The target is a CARD domain-containing protein from Lymphocystivirus.

Target sequence: MRTMNDVDILFKNRVMFIGNLSLSVINGLLDRLLEVKVFTESELEYCNEELKTKSDKIRFLVDSCRNKGNIASNIFLRVLYKLDNDVFSMIKF

Starting nanobody, numbered sequentially rather than by an antibody scheme: QVQLVESGGGLVQAGGSLRLSCAASRSVTNPSLMGWYRQAPGKQRELVADILIHGSAEYADSVKGRFTIARDNAKNTAYLQMNSLKPEDTAVYYCNADNRGSSGIELWGQGTQVTVSS

Co-folded model of the target and the binder:
Amino acid sequence: MRTMNDVDILFKNRVMFIGNLSLSVINGLLDRLLEVKVFTESELEYCNEELKTKSDKIRFLVDSCRNKGNIASNIFLRVLYKLDNDVFSMIKF
Amino acid sequence: QVQLVESGGGLVQAGGSLRLSCAASRSVTNPSLMGWYRQAPGKQRELVADILIHGSAEYADSVKGRFTIARDNAKNTAYLQMNSLKPEDTAVYYCNADNRGSSGIELWGQGTQVTVSS
């Protein structure tokens, strides 16, 4: 049986995240990702200042975590669990 | 009533192994998070390990490399394999789980004693 890694889980649920993540959860993810040095200050600034829609911020967050690898993708999922248990429960594994 | 049923504790000599089990009752949809806390006499309860529904595990620094948490979603059960046990691991171990789909609600087992003698 093949176990899907966290990078692939983020991709599988990308559309669901775009439809369901709130701005407060997006900001919480950015804050935590900066705190643990997965994201840089420039990446936060880009997301906050250059991306105009909630959907674009979510795309950036998900795609950036995936590109950074399984550790970043796992942090995304763990923070989401803490910030929005209901959206976390919608994840398809 | 939603319940967590713990088993597998006991007395073991230092260097030994124990395996704890925690089964969530049938009335619980597979919890998003299951885990183990421990409490030694006179101390605060502390996280030992937890595991998300898809298998992502985290551990306290004091147990990394010695303890392994796993879950079997078909049986609605989490397991804590405890190897290379030390007297410092002596505590009551509590299973913990969220009540999936119910924000902020935690479920706790009654605890199982683990005693590690030198």
């Amino acid at each position: 049986m093949r176990t899907m890694n966290d990078v692939d889980i983020l991709f599988k649920n990308r559309v669901m995240f775009i439809g369901n993540l709130s701005l407060s959860v997006i900001n919480g993810l950015l804050d935590r990702l900066l705190e643990v040095k997965v994201f840089t200050e420039s990446e936060l600034e880009y997301c906050n200042e250059e991306l105009k829609t909630k959907s674009d911020k979510i795309r950036f967050l998900v795609d950036s975590c995936r590109n950074k690898g399984n550790i970043a993708s796992n942090i995304f999922l763990r923070v989401l669990y803490k910030l929005d248990n209901d959206v976390f429960s919608m994840i398809k594994f | 009533q939603v319940q967590l049923v713990e088993s597998g504790g006991g007395l073991v000599q230092a260097g030994g192994s124990l395996r704890l089990s925690c089964a969530a009752s049938r009335s619980v949809t597979n919890p998003s998070l299951m885990g183990w806390y421990r409490q030694a006499p006179g101390k605060q309860r502390e996280l030992v390990a937890d595991i998300l529904i898809h298998g992502s595990a985290e551990y306290a620094d004091s147990v990394k490399g010695r303890f392994t948490i796993a879950r079997d979603n078909a049986k609605n059960t989490a397991y804590l394999q405890m190897n290379s046990l030390k007297p410092e691991d002596t505590a009551v171990y509590y299973c913990n789980a969220d009540n999936r789909g119910s924000s902020g609600i935690e479920l706790w087992g009654q605890g199982t004693q683990v005693t590690v003698s030198s």

All structures and outcomes here are computed predictions, and none has been checked by experiment.

## Round 1

Is predicted binding better after S32N, or not?

Result: Better, yes. The binder's Ser32, in CDR1, rests against the target's Tyr81 and Phe88. Asparagine keeps both contacts and adds hydrogen bonds to target Asn85 and Ser89, probably because its longer amide reaches partners that serine cannot. Binder Arg100 also settles against Ser89. This variant becomes the template, the design on which further edits are made.

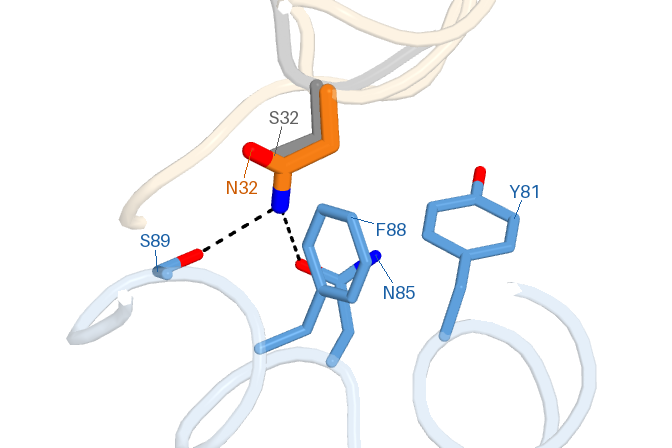
S32N beside target Tyr81, Asn85, Phe88 and Ser89, with the old side chain gray, the new one orange and target residues blue. Here and below, any dashes link polar atoms that lie close in one sampled model; the text goes by what most predictions agree on, which may be fewer bonds.

## Round 2

For E58M + D98E, in which direction does predicted binding move, if at all?

Result: Downward. In CDR2, Met58 still touches the target's Arg78 but lacks glutamate's salt bridge to it. In CDR3, Glu98 keeps aspartate's contacts with target Tyr81 and adds a backbone hydrogen bond, while binder Arg100 shifts from target Ser89 to Tyr81 and Lys82. The lost charge pair is a plausible cause, though neither edit is isolated.

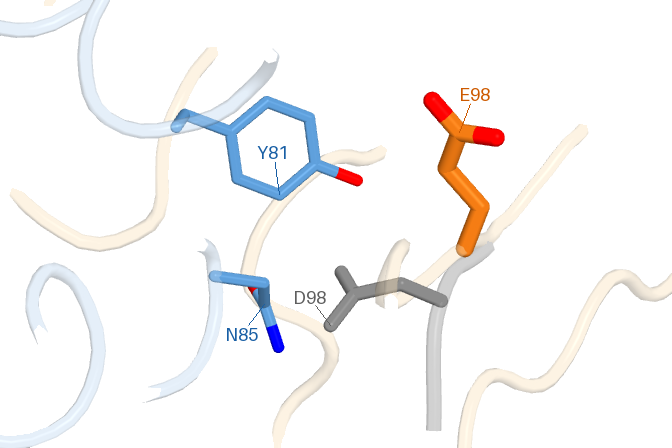
D98E with target Tyr81 and Asn85.

## Round 3

Is the L52F + A57N variant expected to bind worse?

Result: Yes, far worse. In the template's CDR2, Leu52 lies against the target's Arg78 and Phe88, while Ala57 only grazes Arg78. The variant has no reliable modelled complex, so its contacts are unknown. A phenyl ring may be too bulky for leucine's place, but A57N could share the blame.

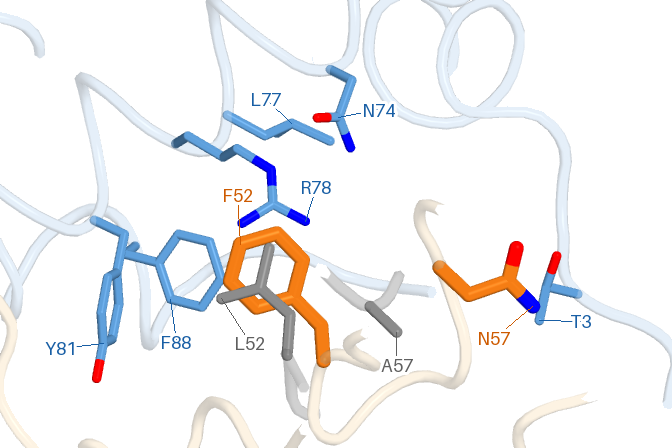
L52F + A57N with target residues including Arg78, Tyr81 and Phe88.

## Round 4

Is modelled binding better after L52I, or not?

Result: It is much worse. With isoleucine replacing the leucine that meets target Arg78 and Phe88, the binder cannot be placed with confidence. The two side chains are equal in size and both hydrophobic, which suggests that shape matters here: isoleucine branches closer to the backbone.

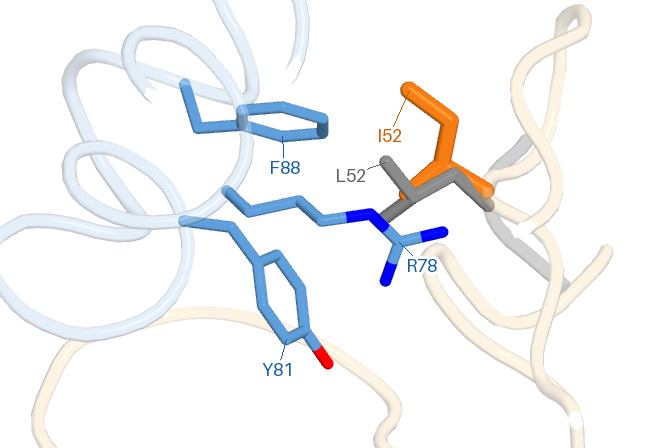
L52I with target Arg78, Tyr81 and Phe88.

## Round 5

Which way, if any, does I53F + R100L shift predicted binding?

Result: Sharply downward. The template's Ile53, in CDR2, touches target Phe93, and its Arg100, in CDR3, lies against target Ser89 and hydrogen-bonds to that residue's backbone. No dependable arrangement emerges for the variant. Phenylalanine may crowd the first site, and a leucine side chain cannot donate a hydrogen bond at the second; either could matter.

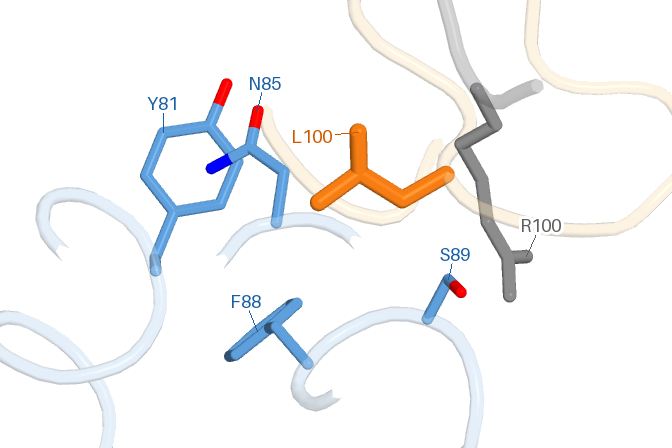
R100L with target Tyr81, Asn85, Phe88 and Ser89.

## Round 6

Is the I51D variant predicted to bind worse?

Result: Yes, by a wide margin. Ile51 in CDR2 hardly reaches the target's Arg78, yet aspartate leaves the binding mode uncertain. So slight a contact does not explain the loss. This position usually faces the nanobody's core, where a charge might unsettle the loop.

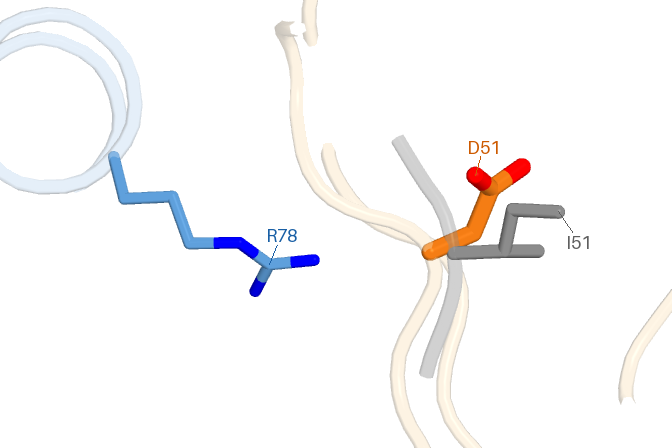
I51D laid onto the template's pose, near target Arg78.

## Round 7

Is computed binding better after N32L + S102G, or not?

Result: It is worse. Leu32 touches the target's Tyr81, Phe88 and Ser89 but gives up asparagine's hydrogen bonds to Asn85 and Ser89. Binder Arg100 loses its hold on Ser89 too. In CDR3, Ser102 has no stable partner, and glycine there only brushes target Asn85. The missing hydrogen bonds seem the likelier cause, although the edits are not separated.

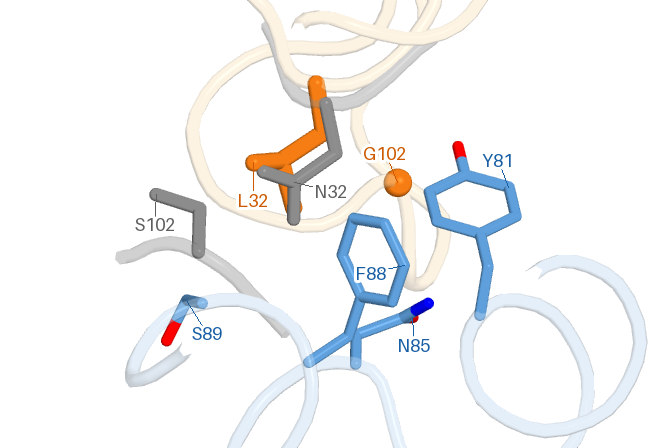
N32L + S102G with target Tyr81, Asn85, Phe88 and Ser89.

## Round 8

For E58F, what is the direction of any change in predicted binding?

Result: Steeply downward. The binder's Glu58 both lies along target Arg78 and forms a salt bridge with it. With phenylalanine, no convincing complex is found. Together with the methionine variant in round 2, this suggests that a hydrophobic side chain is a poor substitute for the negative charge.

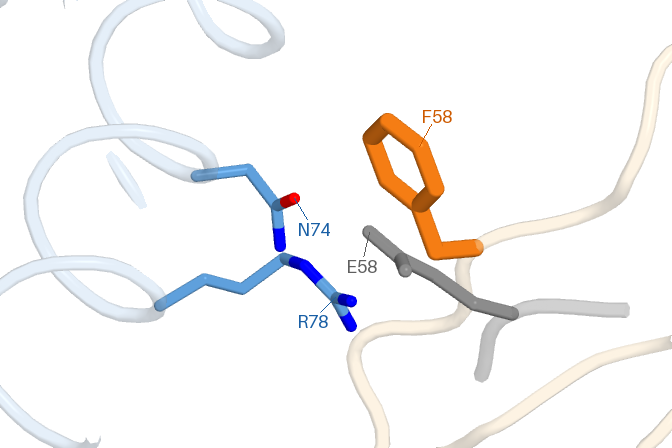
E58F with target Asn74 and Arg78.

## Round 9

Is the A57E + S102K variant expected to bind worse?

Result: No, better. Glu57, like alanine before it, only skims the target's Arg78, and neither serine nor lysine at binder position 102 makes a lasting contact. Binder Ser56, however, gains a hydrogen bond to Arg78. Extra negative charge near that arginine may help, but the contacts do not show which edit is responsible. Both enter the template.

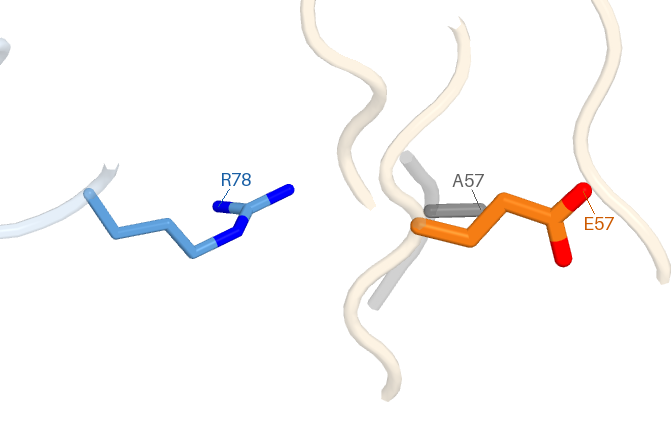
A57E with target Arg78.

## Round 10

Is predicted binding better after D98R, or not?

Result: Better, yes. Asp98 touches the target's Tyr81 and hydrogen-bonds to it. Arginine gives up that bond but lies against both Tyr81 and Asn85. New backbone hydrogen bonds also link binder Asn99 to target Asn85, and binder Gly101 to Asn85 and Ser89. The gain may therefore come from a better seating of CDR3 as a whole. D98R joins the template.

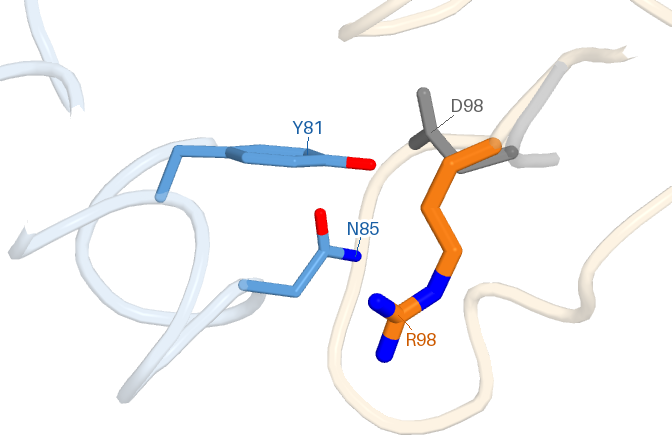
D98R with target Tyr81 and Asn85.

## Round 11

Which way, if any, does N32T move modelled binding?

Result: Far downward. Threonine keeps the contacts with target Tyr81 and Phe88 and the hydrogen bond to Asn85, but loses the one to Ser89. Its short, branched side chain probably cannot span both polar partners, although one lost bond may not account for so large a drop.

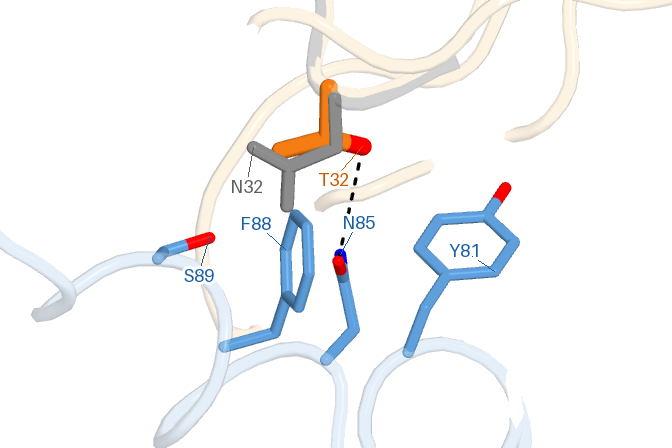
N32T with target Tyr81, Asn85, Phe88 and Ser89.

## Round 12

Is the S56V variant predicted to bind worse?

Result: Yes, worse. Ser56 in CDR2 hydrogen-bonds to the target's Asn74 and Arg78. Valine has no hydroxyl and retains only the backbone bond to Arg78, while binder His54 loses touch with target Ile9. This spot appears to suit a small polar residue.

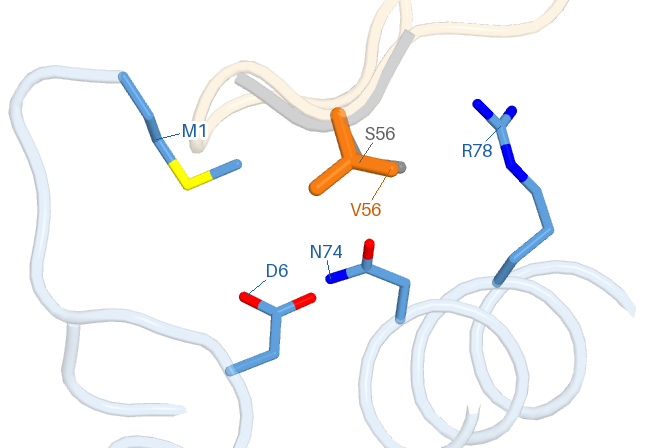
S56V with target Met1, Asp6, Asn74 and Arg78.

## Round 13

Is computed binding better after L33V + L52R, or not?

Result: It is far worse. The template's Leu33, in CDR1, meets target Tyr81, and its Leu52 nestles among target Arg78, Tyr81 and Phe88. The variant has no trustworthy placement. Arginine would bring a positive charge close to Arg78, and valine might fall short of Tyr81, but their effects cannot be told apart.

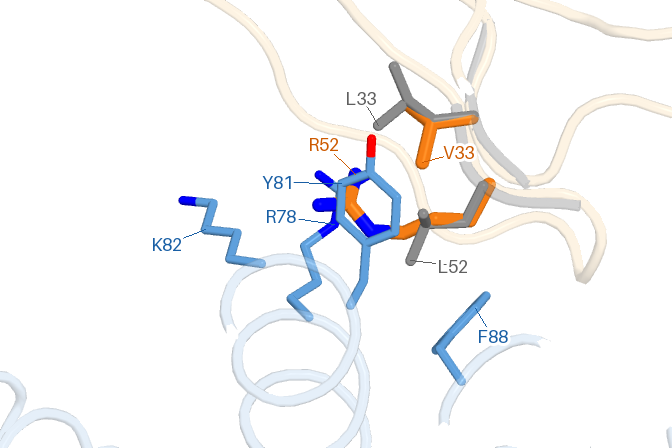
L33V + L52R laid onto the template's pose, with target Arg78, Tyr81, Lys82 and Phe88.

## Round 14

For I51Y + E57R, in which direction does predicted binding go, if either?

Result: Strongly downward. Binder Ile51 and Glu57 have only glancing contact with target Arg78, and the variant's complex is too uncertain to read, so contacts explain little. Tyrosine might distort the base of CDR2, or the new arginine might repel Arg78.

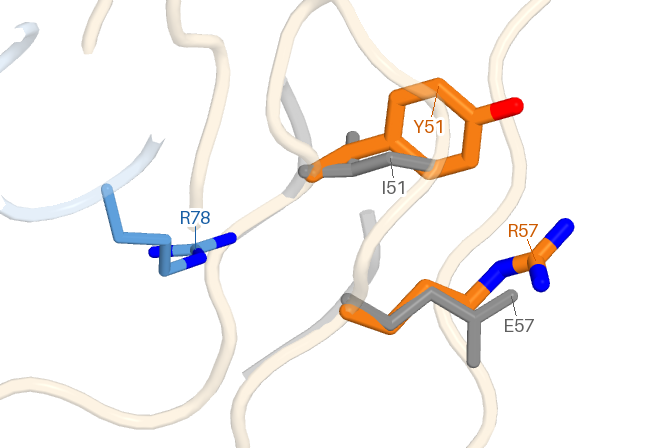
I51Y + E57R laid onto the template's pose, near target Arg78.

## Round 15

Is the L52N variant expected to bind worse?

Result: Yes, much worse. Asparagine is close to leucine in size but polar, and no well-defined complex is predicted with it. The target's Tyr81 and Phe88 rings and the hydrocarbon stretch of its Arg78 presumably favor the nonpolar surface that Leu52 supplies.

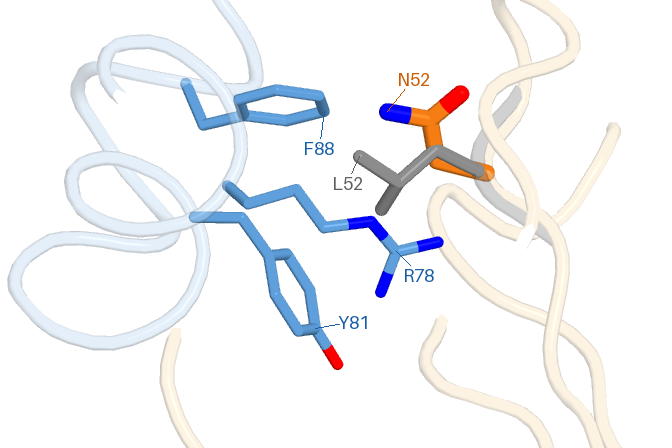
L52N laid onto the template's pose, with target Arg78, Tyr81 and Phe88.

## Round 16

Is modelled binding better after N32G, or not?

Result: It is a great deal worse. Glycine loses the hydrogen bonds to target Asn85 and Ser89 and scarcely reaches Tyr81 and Phe88. Binder Leu52 also comes away from those two rings, suggesting that Asn32 helps seat the neighboring hydrophobic patch.

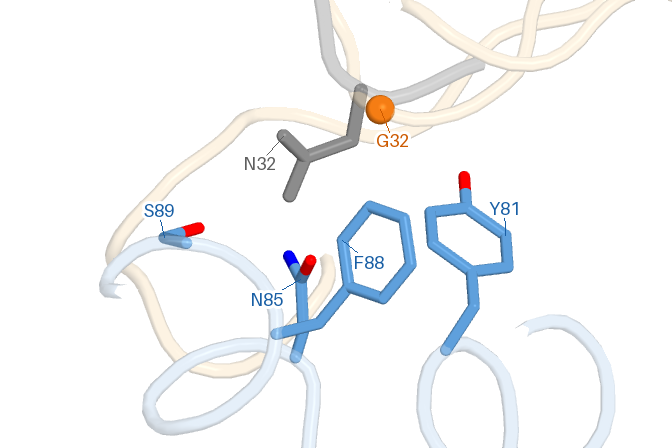
N32G with target Tyr81, Asn85, Phe88 and Ser89.

## Round 17

For D50L, what is the direction of any change in computed binding?

Result: Downward, and by a lot. Asp50 in CDR2 forms a salt bridge with the target's Arg78, as binder Glu58 does. Leucine cannot pair with that charge, and the variant finds no secure position on the target. The remaining acids apparently do not make up for it.

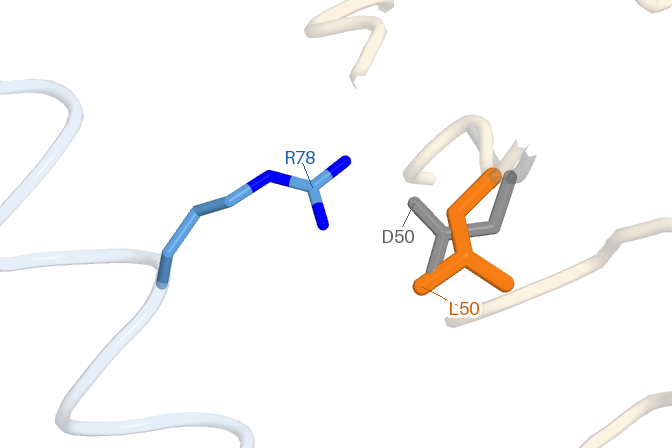
D50L laid onto the template's pose, near target Arg78.

## Round 18

Is the L52V + H54Y variant predicted to bind worse?

Result: Yes, far worse. His54 in CDR2 hydrogen-bonds to target Asp6 and touches Ile9, Leu77 and Phe93, while binder Leu52 meets target Arg78, Tyr81 and Phe88. The variant's contacts cannot be reliably assigned. Valine branches early, like the isoleucine of round 4, and tyrosine may be too large for histidine's site, but neither is tried alone.

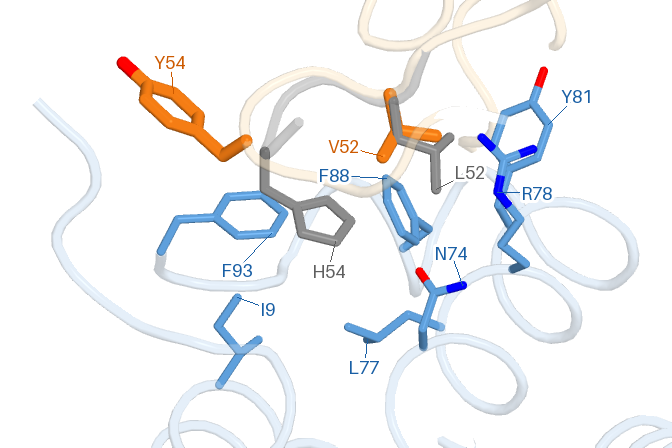
L52V + H54Y laid onto the template's pose, with target residues including Ile9, Leu77, Arg78, Tyr81, Phe88 and Phe93.

## Round 19

Is predicted binding better after R100D, or not?

Result: It is much worse. Arg100 rests on the target's Ser89, whereas aspartate sits against target Tyr81 and makes a backbone hydrogen bond there. Binder Arg98 loses its contacts with Tyr81 and Asn85, and binder Asn99 its backbone bond to Asn85. The shorter, oppositely charged residue seems to rearrange CDR3 at a net cost.

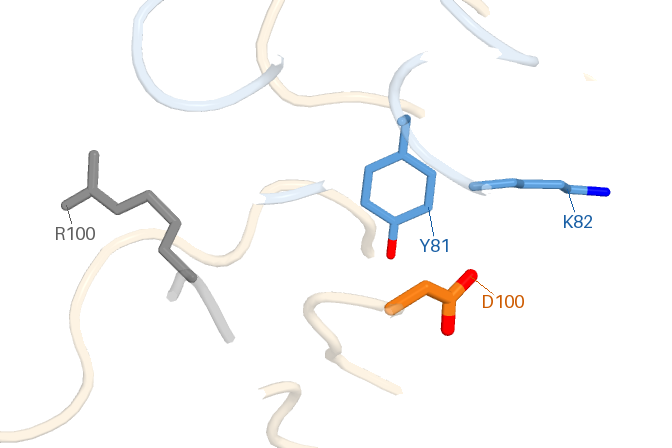
R100D with target Tyr81 and Lys82, the template laid onto the variant's pose.

## What the predictions favor

The best design is the template from round 10, carrying S32N + A57E + D98R + S102K. It is predicted to bind far better than the starting nanobody, and its interface is modelled with confidence.

Final sequence: QVQLVESGGGLVQAGGSLRLSCAASRSVTNPNLMGWYRQAPGKQRELVADILIHGSEEYADSVKGRFTIARDNAKNTAYLQMNSLKPEDTAVYYCNARNRGKSGIELWGQGTQVTVSS

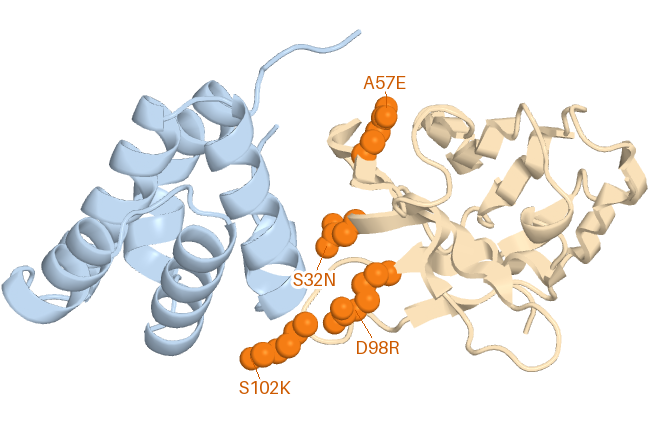
The whole final complex, with the target pale blue, the binder pale orange and the side chains from S32N + A57E + D98R + S102K as orange spheres.

Around the target's Arg78, the predictions favor acidic and small polar binder residues: Asp50 and Glu58 for salt bridges, and Ser56 for hydrogen bonds to both Arg78 and Asn74. Hydrophobic replacements fare poorly at all three.

At the target's Tyr81 and Phe88, they favor leucine at binder position 52, where both shape and nonpolar character seem to count, with Leu33 alongside. Asparagine is the best residue tried at binder position 32, touching both rings while bonding to target Asn85 and Ser89. Binder Ile53 and His54 extend the interface toward target Phe93, though neither is edited alone.

In CDR3, arginine is favored over aspartate at both 98 and 100, with Asn99 and Gly101 making backbone hydrogen bonds to the target. Binder Lys102 touches target Asp86 in the final model, but its benefit is not separated from that of Glu57.

The models argue against removing the acids beside target Arg78, replacing binder Asn32 or Leu52 even with similar residues, and assuming that a position with little target contact, such as binder Ile51, is free to change.